Biochemist: The target is an Actinomycetes membrane protein implicated in regulation of membrane protease activity.

Its sequence, possibly a single domain, is: MDPEVVGKLGTVVTRIRGGERPGEVVVLVRGTKETFIAYSDDPIDLDETVLVFSSRGNRAVDVTPAPWAVV

The starting binder, a nanobody numbered sequentially along its chain, is: EVQLVESGGGLVQPGGSLRLSCAASGFRLSDVYMSWVRQAPGKGLEWVAVIHPKIDFTDYVDSVKGRFTISRDNAKKSLYLQMNSLRAEDTAVYYCARVKPSAGRELLDGIDVRGQGTLVTVSS

The predicted pose of the binder on its target:
Amino acid sequence: MDPEVVGKLGTVVTRIRGGERPGEVVVLVRGTKETFIAYSDDPIDLDETVLVFSSRGNRAVDVTPAPWAVV
Amino acid sequence: EVQLVESGGGLVQPGGSLRLSCAASGFRLSDVYMSWVRQAPGKGLEWVAVIHPKIDFTDYVDSVKGRFTISRDNAKKSLYLQMNSLRAEDTAVYYCARVKPSAGRELLDGIDVRGQGTLVTVSS
């Protein structure tokens, strides 16, 4: 579990395919950019801004689109 | 039936404050983004504020940052907008909206339900 990542914005760097087919996001957390395995119910393309709303542990997170937000 | 009902609008002087309320029914606030949007006379809709259903995340259009605060009470199925330091350009009908955002789309395009609105007039 990584509670510091919850509530942070991130940028998709490997396409999230949806469901149980994750991608990757980069999140500014702990003062650095860190890469997480990212799950979303719906697909999310490269360079989209997302919000991390849950941590699965093992550097995996759940995300939702946040296209109004600028990182 | 999904319904959103706004209240709390009125006439206020510049520099004044208002608190808008939105009563939601027919769905769980904990499942969806909620937003306040507004429409000034003769203008299109403008996104104002958004709040995440479960975690402590809010965001605002630049013109209201530091003046407006969105909040929710999931148990009471209510959404709020505290508006401080009001300006004439804040004059608009304010709508409570349910939003399902999609990647690559504007927030306004994700609105699937909105209320009938409450009028805020800021005038000397």

Structural biologist: All the structures and binding effects here come from computation, not measurement.

Biochemist: If the binder carried V50P and F57I, both in CDR2, would its predicted binding get stronger?

Structural biologist: The starting design has no reliable placement on the target, so the old residues' contacts are unknown. But no, binding is predicted to weaken instead. This variant can't be placed either, so contacts offer no explanation. The start remains the working design.

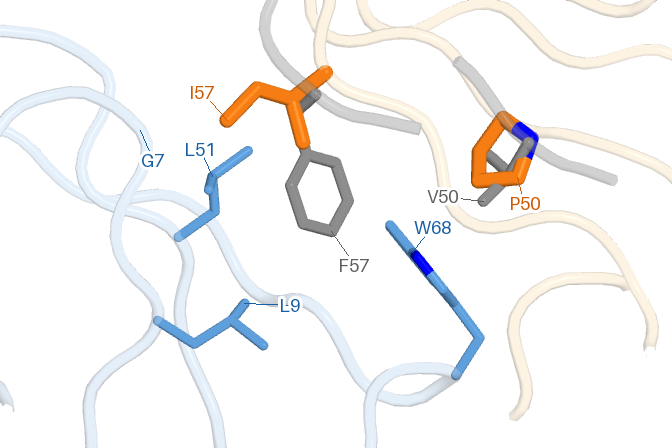
Binder swaps F57I and V50P, with old side chains in gray, new ones in orange, and target residues G7, L9, L51 and W68 in blue. Throughout, dashed lines are the polar contacts of just the one model drawn; the description keeps to bonds found in a majority of the models.

Biochemist: Does combining Y33R in CDR1, D59S in CDR2 and S102A in CDR3 strengthen predicted binding?

Structural biologist: No, computed binding gets weaker, and the swaps are dropped. With no dependable pose before or after, I can't say which is responsible.

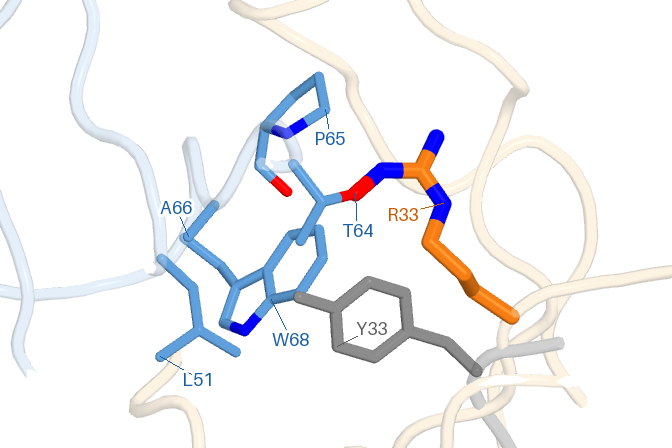
Binder swap Y33R with target residues L51, T64, P65, A66 and W68.

Biochemist: Were the binder to carry S102F alone, how would it fare against the working design?

Structural biologist: Likely better. The binder now has a credible predicted pose, with F102 grazing the target's P65 and P67. A nonpolar side chain may suit those proline rings better than serine does, though such light contact is only a partial explanation. S102F is carried forward.

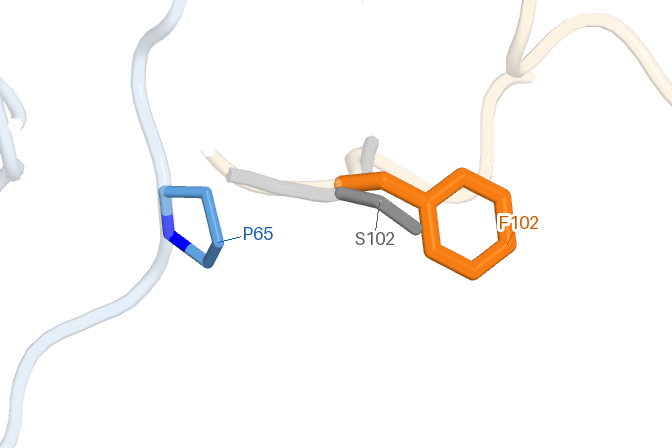
Binder swap S102F beside the target's P65.

Biochemist: In CDR3, A103 rests against the target's E48 and P65, and L107 against its W68. With A103G and L107I, would predicted binding get stronger?

Structural biologist: No, it is predicted to weaken sharply, and the pose becomes uncertain. Glycine removes a packing methyl group and loosens the loop, while isoleucine branches closer to the backbone than leucine. Either could spoil the fit.

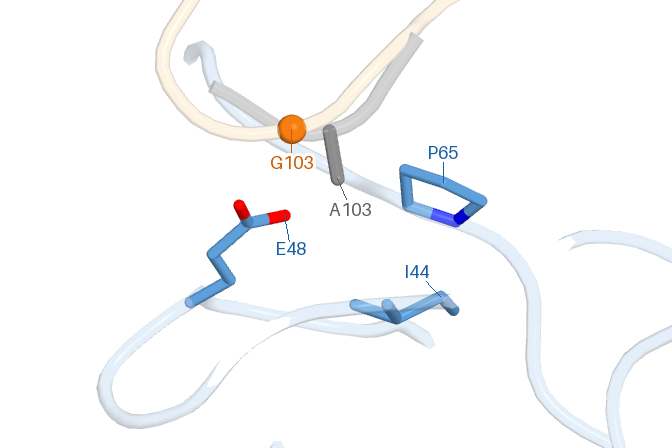
Binder swap A103G with target residues I44, E48 and P65.

Biochemist: D31 in CDR1 has no lasting target contact, while I55 in CDR2 nestles among the target's V6, L51 and F53. Do D31N and I55V strengthen modelled binding?

Structural biologist: No, modelled binding gets much weaker, with no trustworthy pose. Valine is one carbon smaller and may underfill that hydrophobic patch, but I can't separate its effect from the charge lost at binder position 31.

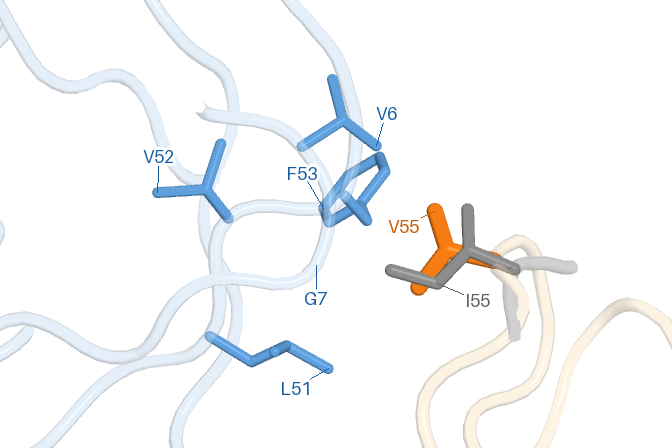
Binder swap I55V with target residues V6, L51 and F53.

Biochemist: The binder's Y33 lies against the target's L51, T64 and W68 and hydrogen-bonds to the backbone of its P65. Binder F57 covers target L9 and L51, and R105 in CDR3 brushes target P67. How would a design with Y33L, F57W and R105N fare?

Structural biologist: Likely far worse than the working design, and the prediction settles on no clear pose. Tryptophan could be too bulky, or losing the tyrosine or arginine could matter here. None of these swaps is kept.

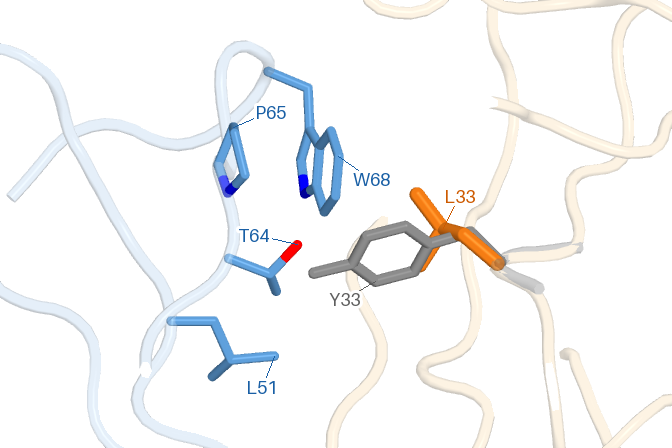
Binder swap Y33L, overlaid on the earlier design's pose, with target residues L51, T64, P65 and W68.

Biochemist: So binder Y33 still has those contacts, F102 skims the target's P65 and P67, and E106 in CDR3 has no steady partner. Do Y33L, F102I and E106T together strengthen predicted binding?

Structural biologist: Yes, predicted binding strengthens greatly, and all three enter the working design. L33 keeps only the contact with target W68, I102 skims the same prolines, and T106 lightly meets target P67, against which binder P101 now packs. CDR3 may sit better, or shedding a negative charge may help against this acidic target, but no single swap can take the credit. Leucine at 33 is evidently tolerated in this company.

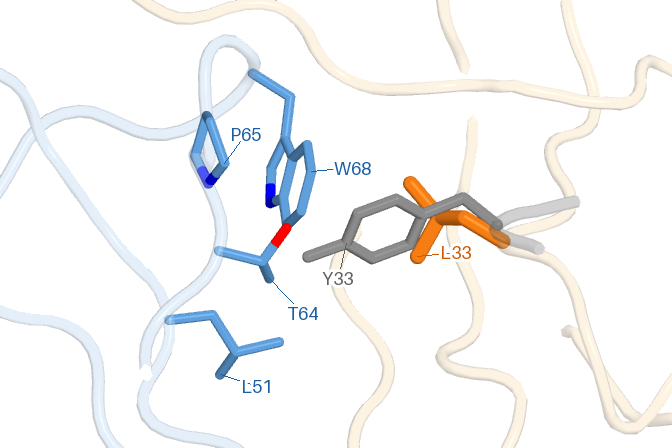
Binder swap Y33L with target residues L51, T64, P65 and W68.

Biochemist: Binder I55 sits on the target's V6, L51 and F53, and binder D59 both touches and hydrogen-bonds to target W68. If the design carried I55V and D59L, would computed binding get stronger?

Structural biologist: No, it is computed to fall steeply, leaving no reliable pose. Leucine's side chain can't make the hydrogen bond, and valine again trims the hydrophobic contact, so both are plausible causes.

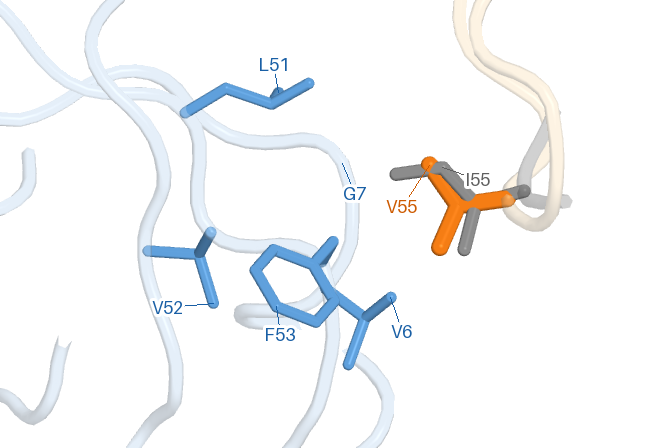
Binder swap I55V near the target's V6, G7, L51, V52 and F53.

Biochemist: In CDR3, the backbone of G104 hydrogen-bonds to the target's E48, and R105 just reaches its P67. Were the binder to carry G104N and R105L, how would it compare?

Structural biologist: It is predicted to be far worse. Yet N104 keeps the backbone bond and adds a hydrogen bond to target D45, while L105 still grazes target P67, so the contacts don't explain it. Perhaps the loop needs glycine's backbone freedom, or arginine's charge suits the acidic surroundings.

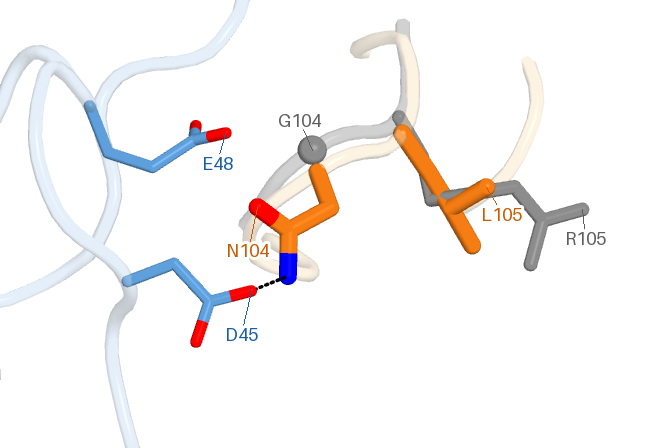
Binder swaps G104N and R105L with target residues D45 and E48.

Biochemist: Binder L33 touches only the target's W68, and binder F57 lies across its G7, L9, L51 and W68. Do L33F and F57Y strengthen predicted binding?

Structural biologist: Yes, they are predicted to strengthen it, and both are kept. F33 reaches the target's L51 and T64 as well as W68. Y57 packs against target L9, L51 and W68 and hydrogen-bonds to that tryptophan, while binder D59 gives up its own bond there. Binder P101 trades target P67 for W68, and binder A103 leaves target I44. The two rings probably cover this nonpolar surface more fully, though their separate contributions are unknown.

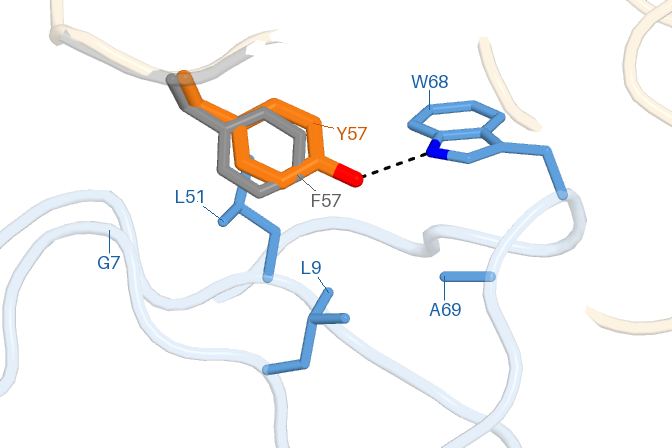
Binder swap F57Y with target residues G7, L9, L51, W68 and A69.

Biochemist: Binder I55 still lies among the target's V6, L51 and F53. With I55R alone, would modelled binding get stronger?

Structural biologist: No, it would be expected to weaken greatly. R55 finds no steady contact, and the binder's H52 loses its packing against target F53. A long, charged side chain seems poorly matched to this greasy patch.

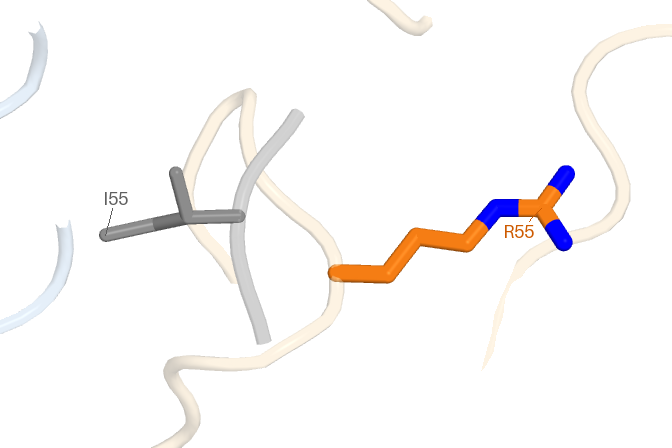
Binder swap I55R, with the old binder overlaid on the new pose and no target residue near enough to draw.

Biochemist: R28 in CDR1 makes no consistent contact with the target. How would R28S fare?

Structural biologist: Likely on par with the working design. S28 makes no consistent contact in the prediction either, which suggests this position lies outside the interface. The working design keeps R28.

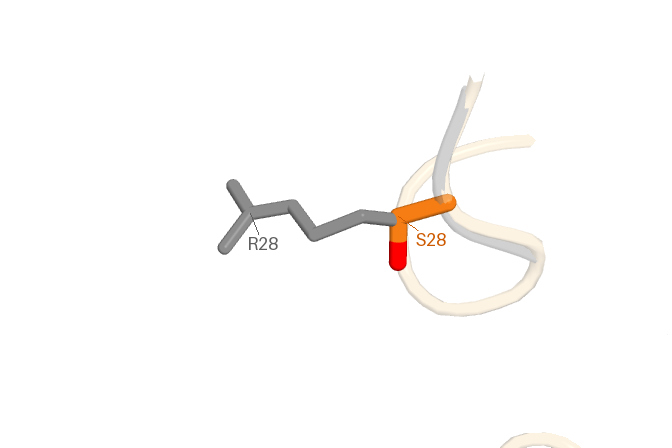
Binder swap R28S, with no target residue close enough to show.

Biochemist: In CDR3, K100 brushes the target's D42, and P101 rests on its P65 and W68. Do K100N and P101V strengthen computed binding?

Structural biologist: No, computed binding gets weaker. V101 keeps both of proline's partners, but N100 has no steady contact, and binder A103 loses its packing against target E48. A lost charge attraction or a less rigid loop could account for it.

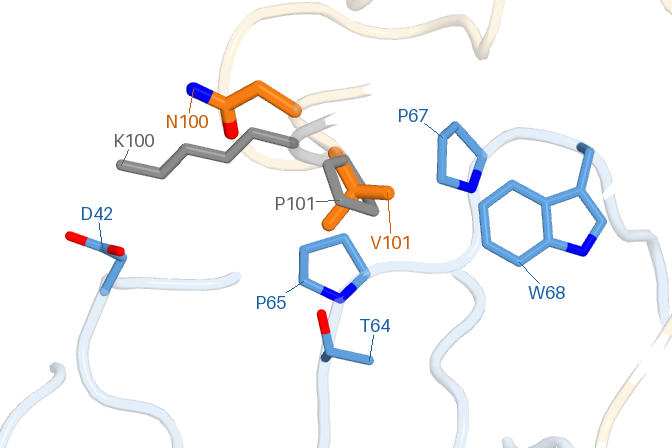
Binder swaps P101V and K100N with target residues D42, P65, P67 and W68.

Biochemist: If that same proline changed alone, as P101M, would predicted binding get stronger?

Structural biologist: No, it is predicted to be much weaker. M101 holds the target's P65 and W68 and adds P67, binder D59 regains its hydrogen bond to target W68, and binder A103 meets target I44 again. However, binder I55 loses target L51. My inference is that proline shapes CDR3 so that the whole binder seats well, and extra local contacts don't replace that.

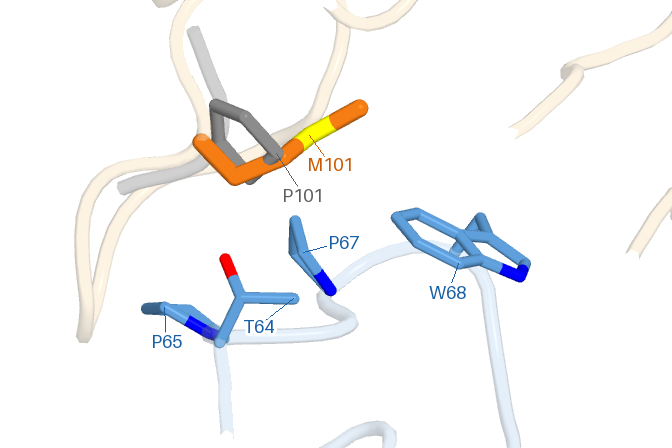
Binder swap P101M with target residues T64, P65, P67 and W68.

Biochemist: Binder V50 leans on the target's W68, and binder A103 on its E48 and P65. Were the design to carry V50W and A103L, how would it fare?

Structural biologist: Likely far worse, with no dependable predicted pose. Both swaps add bulk where a small side chain already reaches the target, so crowding at either site is plausible.

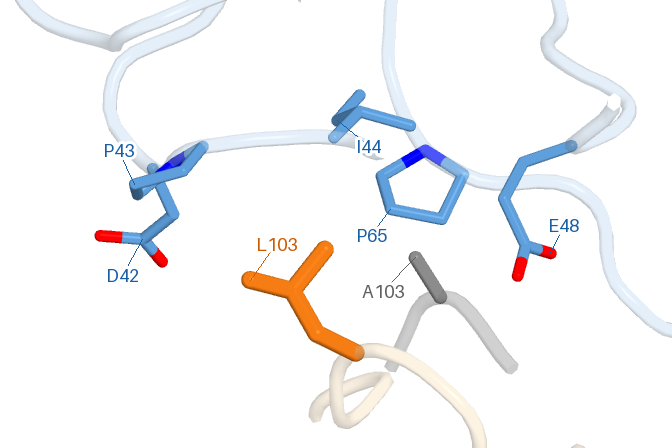
Binder swap A103L, overlaid on the earlier design's pose, with target residues D42, I44, E48 and P65.

Biochemist: Binder I55 contacts the target's V6, L51 and F53. In CDR3, I102 grazes target P65 and P67, and A103 meets target E48 and P65. Do I55V, I102G and A103E strengthen modelled binding?

Structural biologist: No, modelled binding gets far weaker, and the binder can't be placed with confidence. Glutamate could be repelled by target E48, glycine could slacken the loop, and valine could leave a gap. Every design with I55V has done badly, but always alongside other swaps.

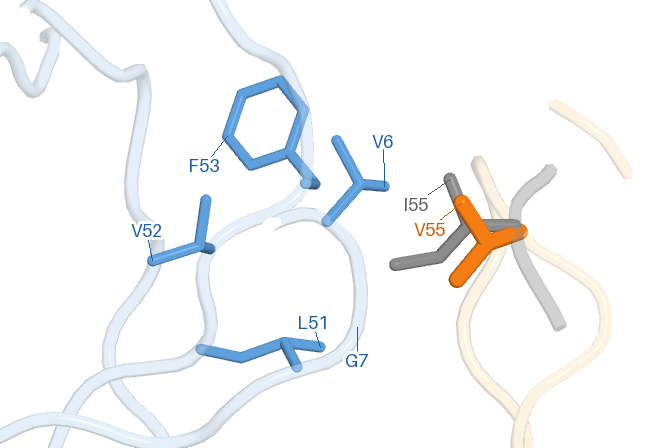
Binder swap I55V, overlaid on the earlier design's pose, with target residues V6, L51 and F53.

Biochemist: Binder Y57 lies against the target's L9, L51 and W68, hydrogen-bonding to the last, and binder P101 against its P65 and W68. With Y57L and P101Y, would predicted binding get stronger?

Structural biologist: No, a large loss is predicted, and the pose is unresolved. Leucine lacks tyrosine's ring and hydroxyl, while a big aromatic in place of proline may distort CDR3. Either could be enough.

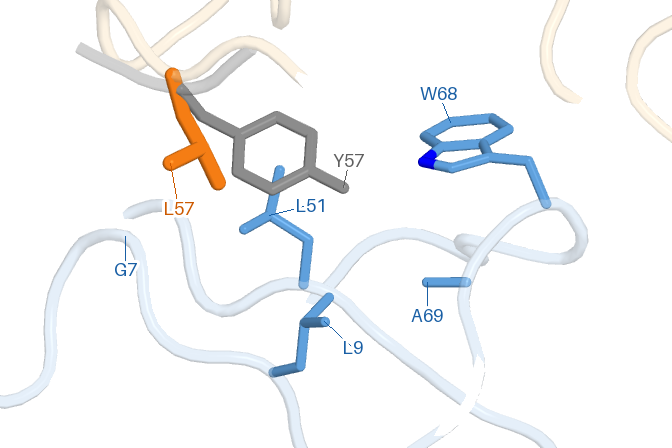
Binder swap Y57L, overlaid on the earlier design's pose, with target residues L9, L51 and W68.

Biochemist: How would the binder fare with I55F, at the position facing the target's V6, L51 and F53?

Structural biologist: It is expected to do far worse than the working design. F55 keeps those partners and adds target G7, so the contacts alone don't explain the drop. Shape probably matters as well as hydrophobicity, with a flat ring fitting less well than branched isoleucine.

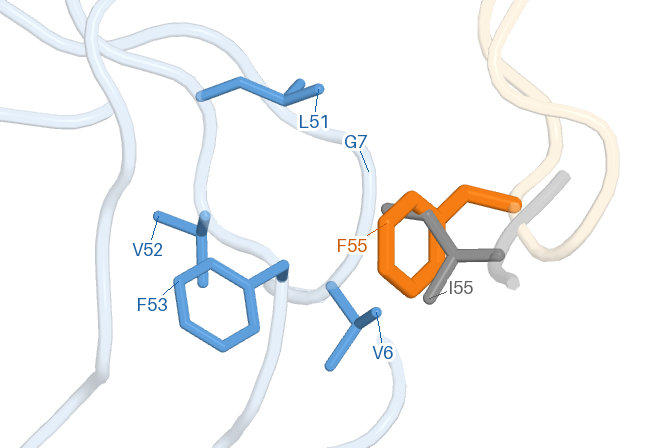
Binder swap I55F with target residues V6, G7, L51 and F53.

Biochemist: Which design comes out best overall?

Structural biologist: The working design reached with L33F and F57Y. It differs from the start by Y33F, F57Y, S102I and E106T, is predicted to bind far better, and has a confidently modelled interface.

Its sequence is: EVQLVESGGGLVQPGGSLRLSCAASGFRLSDVFMSWVRQAPGKGLEWVAVIHPKIDYTDYVDSVKGRFTISRDNAKKSLYLQMNSLRAEDTAVYYCARVKPIAGRTLLDGIDVRGQGTLVTVSS

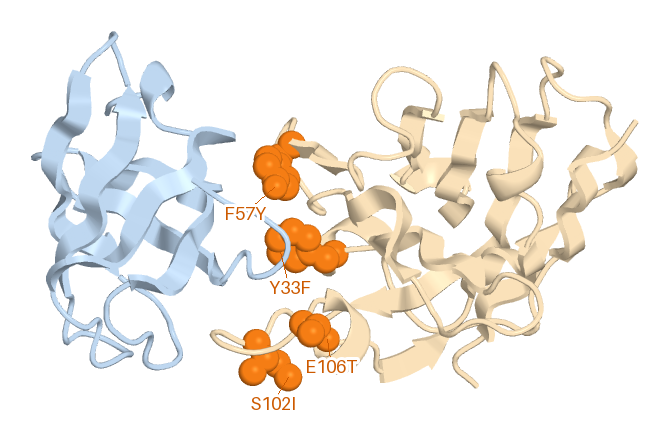
The whole final complex, with the target in pale blue, the binder in pale orange and the side chains that differ from the start as orange spheres.

Biochemist: What does this target want from a binder?

Structural biologist: The predictions favor a closely fitted, mostly nonpolar surface around the target's W68 and L51. The binder surrounds that tryptophan with F33, V50, Y57, D59, P101, L107 and the framework residue W47. Phenylalanine at 33 with a hydrogen-bonding tyrosine at 57 is the best pairing seen. Binder H52 and I55 cover the target's L51 and F53, with I55 also reaching its V6, and isoleucine there is clearly preferred to arginine or phenylalanine.

In CDR3, they favor proline at 101, a nonpolar residue at 102 beside the target's prolines, a small alanine at 103, and glycine at 104 with its backbone bonded to target E48. Threonine at binder position 106 belongs to the largest predicted gain, though it is never tested alone.

They argue against replacing the binder's I55 or P101 and, less certainly because those swaps come in groups, against changing its V50, A103 or the G104 and R105 pair. Added contacts alone are a poor guide here, since several designs gain them and are still predicted to bind much more weakly.